Substitutions in an antibody Fv against glutathione peroxidase

The target was glutathione peroxidase from Massilia, possibly one domain of it: MNDTATLPPLPDRLSIDPSSPFHNRDVFQHDIGIRFNDKDRTDVEEYCLSEGWIKVAAGKTLDRKGRPMLIKLKGKVEAFYK

The starting Fv, numbered sequentially along each chain: VH: QVQLQESGPGLVKPSETLSLTCTVSGFDMSDPNIHWVRQAPGKGLEWLGVIQEDGITTYNTPFTSRLTISVDTSKNQFSLKLSSVTAADTAVYYCARRGIMSMNHWGQGTLVTVSS VL: EIVLTQSPDFQSVTPKEKVTITCRASQSVDFKLHWYQQKPDQSPKLLIKHAVVLLSGIPSRFSGSGSGTDFTLTINSLEAEDAATYYCQQDMILPLTFGQGTKLEIK

In silico complex, binder last:
Amino acid sequence: MNDTATLPPLPDRLSIDPSSPFHNRDVFQHDIGIRFNDKDRTDVEEYCLSEGWIKVAAGKTLDRKGRPMLIKLKGKVEAFYK
Amino acid sequence: QVQLQESGPGLVKPSETLSLTCTVSGFDMSDPNIHWVRQAPGKGLEWLGVIQEDGITTYNTPFTSRLTISVDTSKNQFSLKLSSVTAADTAVYYCARRGIMSMNHWGQGTLVTVSS
Amino acid sequence: EIVLTQSPDFQSVTPKEKVTITCRASQSVDFKLHWYQQKPDQSPKLLIKHAVVLLSGIPSRFSGSGSGTDFTLTINSLEAEDAATYYCQQDMILPLTFGQGTKLEIK
């Protein structure tokens, strides 16, 4: 339930990575949820509503900096405050 | 308004099975992401395991032979069973739900004492 | 398994002083490091997620920094109610692991 407190608008694109230009600290002070194709997902690292995708880890594959490689899954994306 | 509440017997005899219930509300049971963590008196936090989407469980290595985590979606309940307990299993047991970033919702915890 | 080592294990501090607690990971956890406060007979309370994000309702004297393997929790001006045990926790790979804890007491 989103209520009387003024919450920042959820942006079109958002990343959990603090170093990303799509990170938003004001949003992440609060708890958010993501639905992908009408199912809650807790493994989302980035989303874009207008382009309709989420990014999630591709198993245990790591990039050259030791971070999980992400794959893009296209579909219906909803973001909301919990 | 995610809510979690642990319940259990309080006292369990050595060699028996410790059995706990976590009753939940306020989230979609299709992706439960419920973790169990315990804390022995005066000690730190120890992760036990998780039950995720489709009932998939992962257990911390020391507990793989004794630990079972399960779900009853019709009752909004998760269960933890730990077999063959000893005094070393005396602890406060927590259930917690992980959201997309962190374990941001914890129950109050329930103390289980293993004693003759 | 990723081992998290906190420093110090224990610190007795005077109100209004700055407190620094460190957490070192045995391998990179990138930004997936969280800080909890736990008072006696209470469940852990999340203060900071993803190394640097202070949750709504947590006093601004708390801050977090670091990435990779070295992380710091800072309390800029300690208050009496900050006496508690603090834990770091990594969320990069299963099993999830916690640091051993840092107990802060008021002098």

All structures and binding outcomes here were computed, and none was measured.

The first variant carried VL L54T/L55H, replacing two CDR-L2 leucines that grazed target Q29. With the pair introduced, predicted affinity fell. The new residues also made only glancing contact, while VL K49 lost its packing against target F28 and VL S56 against target Q29. These losses may have outweighed a new salt bridge between VL D30 and target R67.

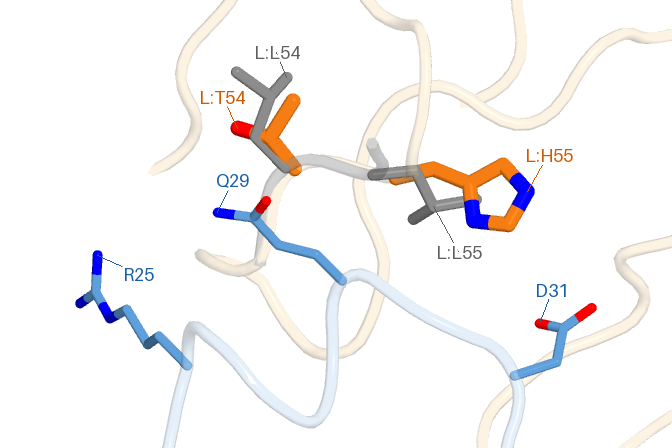
VL L54T/L55H near target R25, Q29 and D31, with old side chains gray, new ones orange and target residues blue. Only one of the repeated predictions is pictured each time, with dashes for its possible hydrogen bonds; the text follows the consensus of the predictions, so the two can differ.

In VL F31S/S56T, the original phenylalanine lay against target I16, D17 and P18, and the serine shared a backbone hydrogen bond with target Q29. Owing to these substitutions, the modelled complex weakened greatly. No reliable pose emerged. Removing the ring's broad contact was a plausible cause, though neither substitution was tested alone.

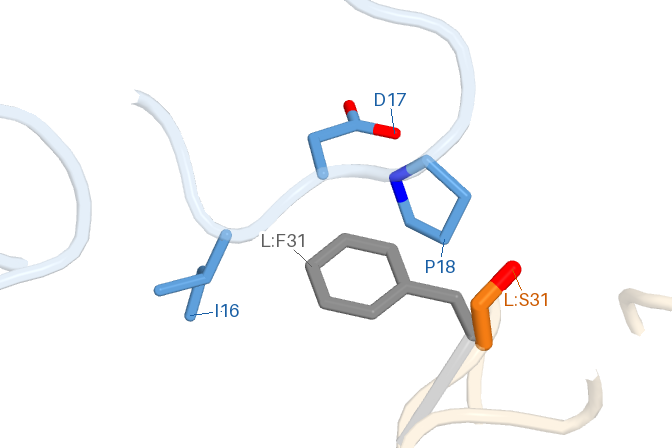
VL F31S overlaid on the parent's pose, with target I16, D17 and P18.

VH D28S/I100L replaced a CDR-H1 aspartate beside target D40 and a CDR-H3 isoleucine touching target I32 and T42. After this pair, the binder was predicted to bind tighter. Leucine reached target I34 and V44 as well, while serine only brushed D40. Better hydrophobic fit, relief of charge repulsion, or both could have been responsible. This variant became the parent.

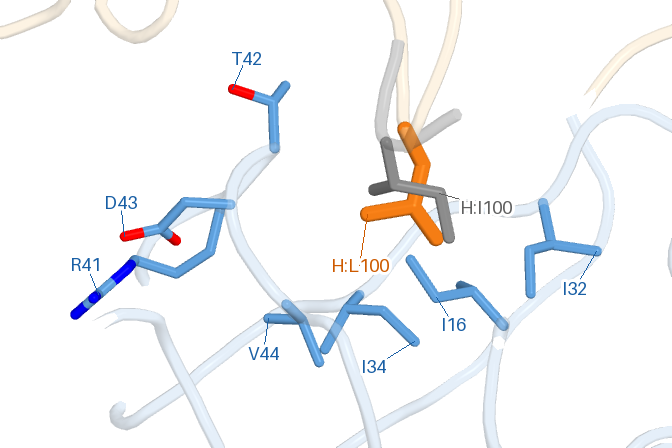
VH I100L among target I32, I34, T42 and V44.

VH M101F altered a CDR-H3 methionine resting on target I16 and E45. Swapped into the parent, it impaired predicted binding. The ring contacted target I16, F28 and I32 but left E45, suggesting that a flexible chain suited this partly polar site better than a rigid aromatic one.

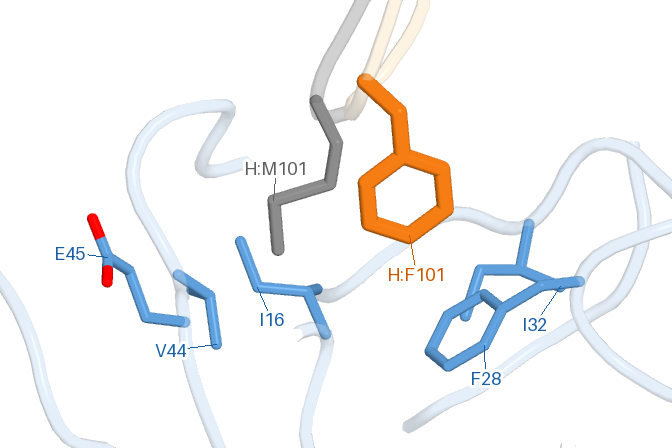
VH M101F with target I16, F28, I32 and E45.

Next came VL F31H/H50F, where the phenylalanine covered target I16, D17 and P18 and the histidine touched I16. The consequence was far worse predicted binding. Yet VL H31 kept the packing and hydrogen-bonded to the target I16 backbone, while VL F50 added target F28. The contacts did not explain the loss.

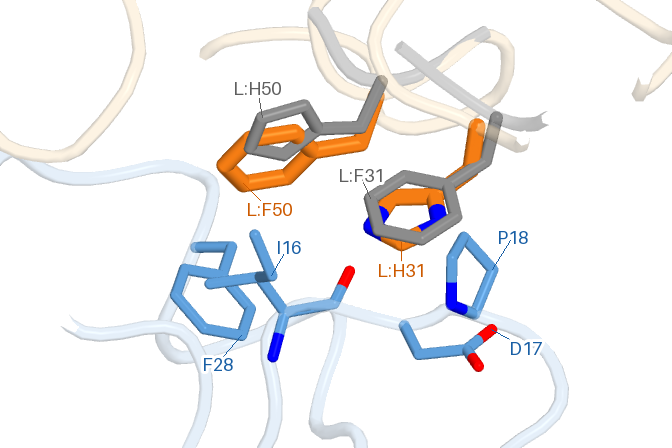
VL F31H/H50F with target I16, D17, P18 and F28.

VL K32M replaced the CDR-L1 lysine that formed a salt bridge with target E45. With methionine introduced, predicted affinity dropped sharply, and the binder could not be placed with confidence. Methionine has a similar shape but no charge, so the ion pair was probably an anchor.

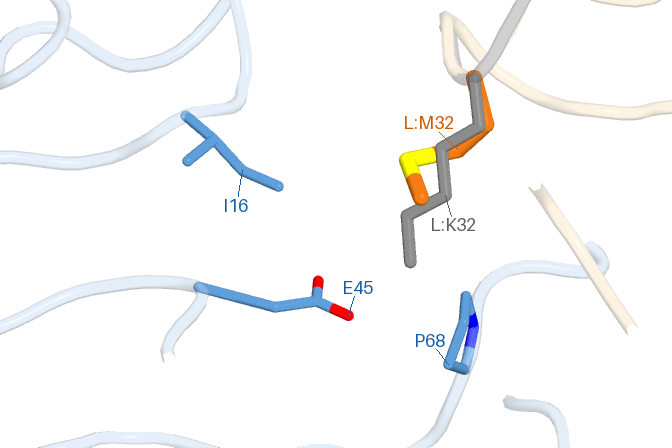
VL K32M overlaid on the parent's pose, with target I16, E45 and P68.

VH M101Y/VL M92F exchanged two methionines, the first against target I16 and E45, the second against target P68. Owing to the pair, the modelled complex weakened. Tyrosine met target I16, F28 and V44, bonding to the V44 backbone, and phenylalanine added target L62. VH L100, however, lost its V44 contact, so the tyrosine may have crowded its neighbour.

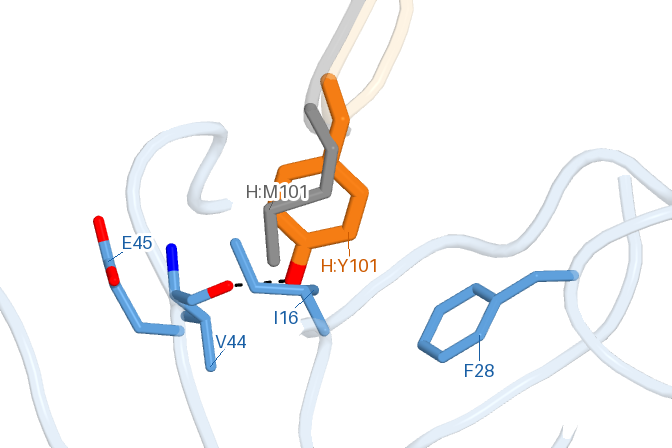
VH M101Y with target I16, F28, V44 and E45.

VH G99N put a side chain on a CDR-H3 glycine that scarcely reached target T42. After this substitution, the binder was expected to bind more tightly. Asparagine packed against T42 and hydrogen-bonded to target D31 and the target I32 backbone, while VH L100 gained a backbone hydrogen bond with T42. An amide can both donate and accept hydrogen bonds, which likely helped fasten the loop to this strand. This variant became the parent.

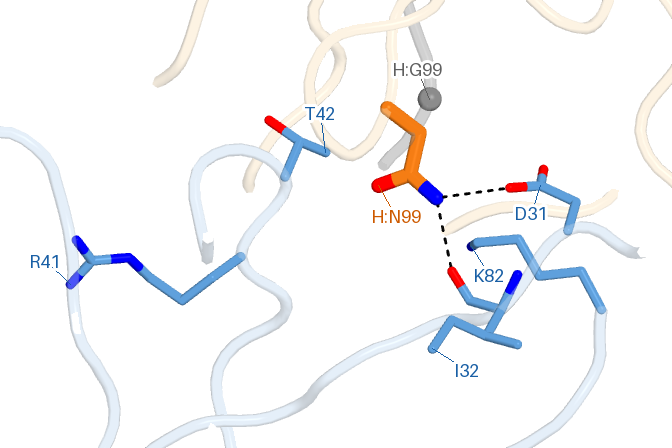
VH G99N with target D31, I32 and T42.

VL K49Y changed a framework lysine that lay against target F28 and hydrogen-bonded to its backbone. Placed in the parent, it severely impaired predicted binding. Tyrosine only skimmed target R25, F28 and Q29, and VH D31 lost its hydrogen bonds to target T42. The ring may have shifted the docking, at a cost that new salt bridges elsewhere did not repay.

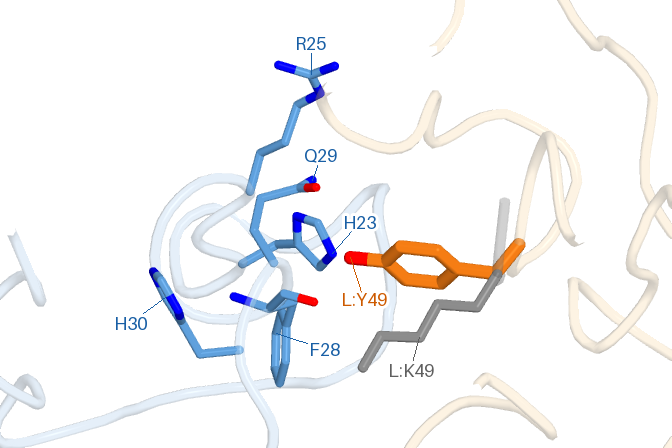
VL K49Y with target R25, F28 and Q29.

VH R98M/VL I93L involved an arginine that grazed target T42 and a CDR-L3 isoleucine without steady target contact. The result was worse predicted binding. Neither new side chain gained contact, but VH N99 lost its hydrogen bonds and VH L100 left target I32 while gaining I16 and D43. The effect was perhaps indirect, through the shape of CDR-H3.

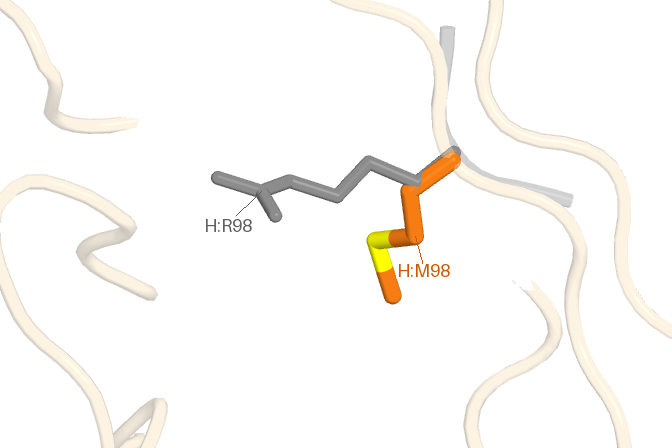
VH R98M, with no target residue close enough to draw.

In VH I34V/M101K, the isoleucine had no consistent target contact, and the methionine touched target I16 and E45. With both substitutions introduced, predicted affinity held steady, and the parent was retained. Valine stayed off the interface. Lysine kept the I16 contact, presumably through its hydrocarbon stem, but formed no salt bridge with E45.

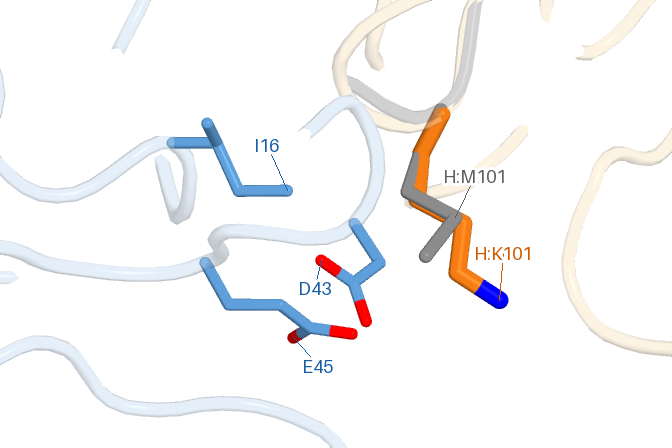
VH M101K with target I16, D43 and E45.

VH R98M/M101K replaced the arginine near target T42 and the methionine on target I16 and E45. After these substitutions, the binder was predicted to bind much as before, and neither was kept. VH M98 still grazed T42 and VH K101 touched I16, although VH N104 lost hold of target D31. The cost of losing the arginine thus seemed to depend on the accompanying substitution.

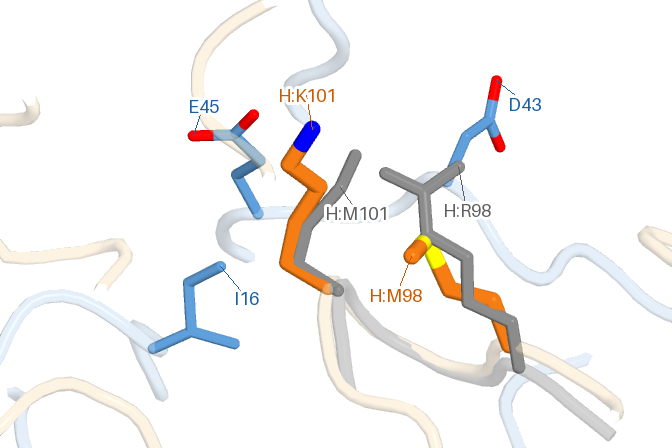
VH R98M/M101K with target I16, D43 and E45.

VH R98L/L100Q changed that same arginine and the leucine nestled among target I32, I34, T42 and V44. Swapped into the parent, the pair impaired computed binding. VH L98 remained peripheral. Glutamine kept the backbone bond to T42 but moved to target I16 and D43, and VH N33 and N99 lost hydrogen bonds. A polar amide probably suited the hydrophobic patch poorly, though VH R98L may have contributed.

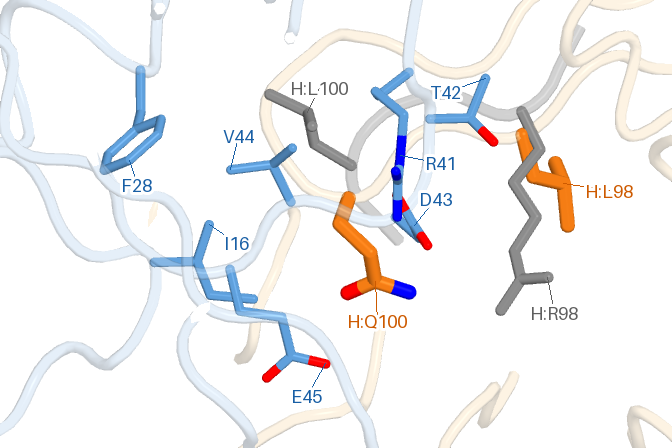
VH R98L/L100Q with target I16, T42, D43 and V44.

VL F31K/V52E placed charges where phenylalanine covered target I16, D17 and P18 and valine met target P18 and R25. The consequence was a steep decline in predicted binding. Glutamate kept the valine's contacts and added a salt bridge to R25, but lysine retained only P18. The lost aromatic packing probably mattered more than the new ion pair, although the two were not tested separately.

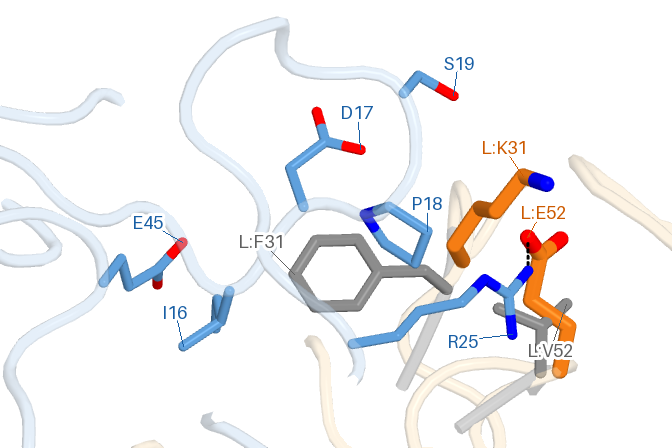
VL F31K/V52E with target I16, D17, P18 and R25.

VH M101K alone replaced the methionine against target I16 and E45. With lysine introduced, predicted affinity was essentially unchanged, and the parent stayed. Lysine again packed against I16 only, supporting the idea that a long, flexible chain was sufficient here.

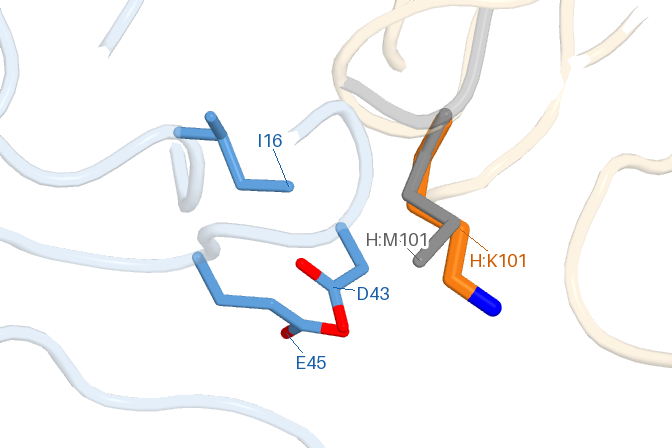
VH M101K beside target I16, D43 and E45.

VL M92F alone altered the CDR-L3 methionine on target P68. The modelled complex remained about as strong, and the substitution was not kept. The ring added target L62 without evident benefit. This pointed to VH M101Y as the liability in their earlier pairing, though the parent had since changed.

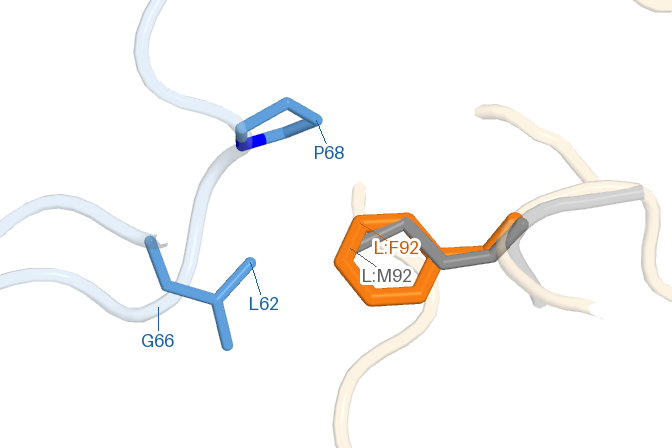
VL M92F with target L62, G66 and P68.

VL I93L alone exchanged an isoleucine lacking stable target contact. After it, the binder was expected to bind as before, and the parent stood. Leucine made no steady contact either, so the earlier loss with VH R98M probably arose from that substitution or from the combination.

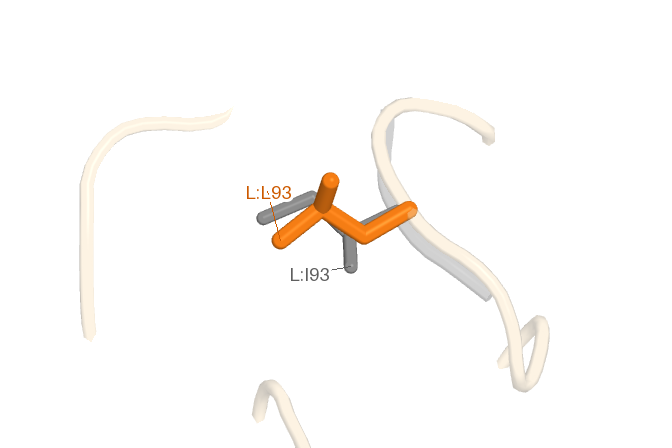
VL I93L, with no target residue close enough to draw.

The best design carried VH D28S/G99N/I100L and was predicted to bind far better than the start, with a confidently modelled interface: VH: QVQLQESGPGLVKPSETLSLTCTVSGFSMSDPNIHWVRQAPGKGLEWLGVIQEDGITTYNTPFTSRLTISVDTSKNQFSLKLSSVTAADTAVYYCARRNLMSMNHWGQGTLVTVSS VL: EIVLTQSPDFQSVTPKEKVTITCRASQSVDFKLHWYQQKPDQSPKLLIKHAVVLLSGIPSRFSGSGSGTDFTLTINSLEAEDAATYYCQQDMILPLTFGQGTKLEIK

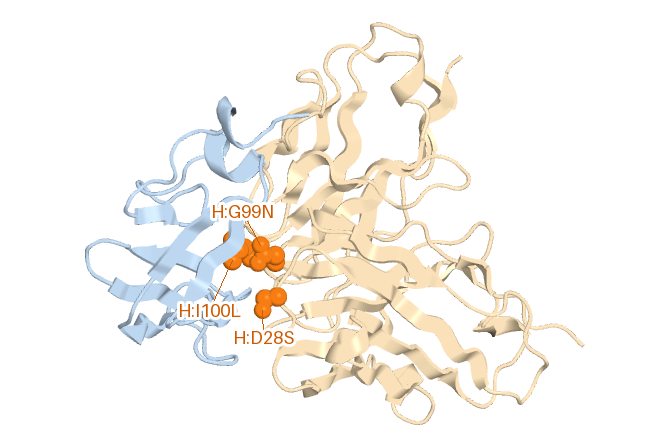
The final complex, with the target pale blue, the binder pale orange and VH S28, N99 and L100 as orange spheres.

Against this target, the predictions favored a CDR-H3 that combined hydrogen bonding with hydrophobic packing: asparagine at VH 99 for target D31 and the I32 backbone, and leucine at VH 100 for target I32, I34, T42 and V44. A neutral serine at VH 28, beside target D40, arrived with that leucine, so its own share was unknown. On VL, they favored keeping F31 over target I16, D17 and P18, K32 paired with target E45, and framework K49 against target F28, although F31 was only ever changed alongside another residue.

VH 101 accepted flexible methionine or lysine, and VL 92 and 93 tolerated the hydrophobic exchanges tried. The predictions argued against aromatic rings at VH 101 or VL 49 and against removing the charge at VL 32. Less directly, they disfavored polar replacements at VH 100 and VL 31, and for the leucine pair at VL 54 and 55.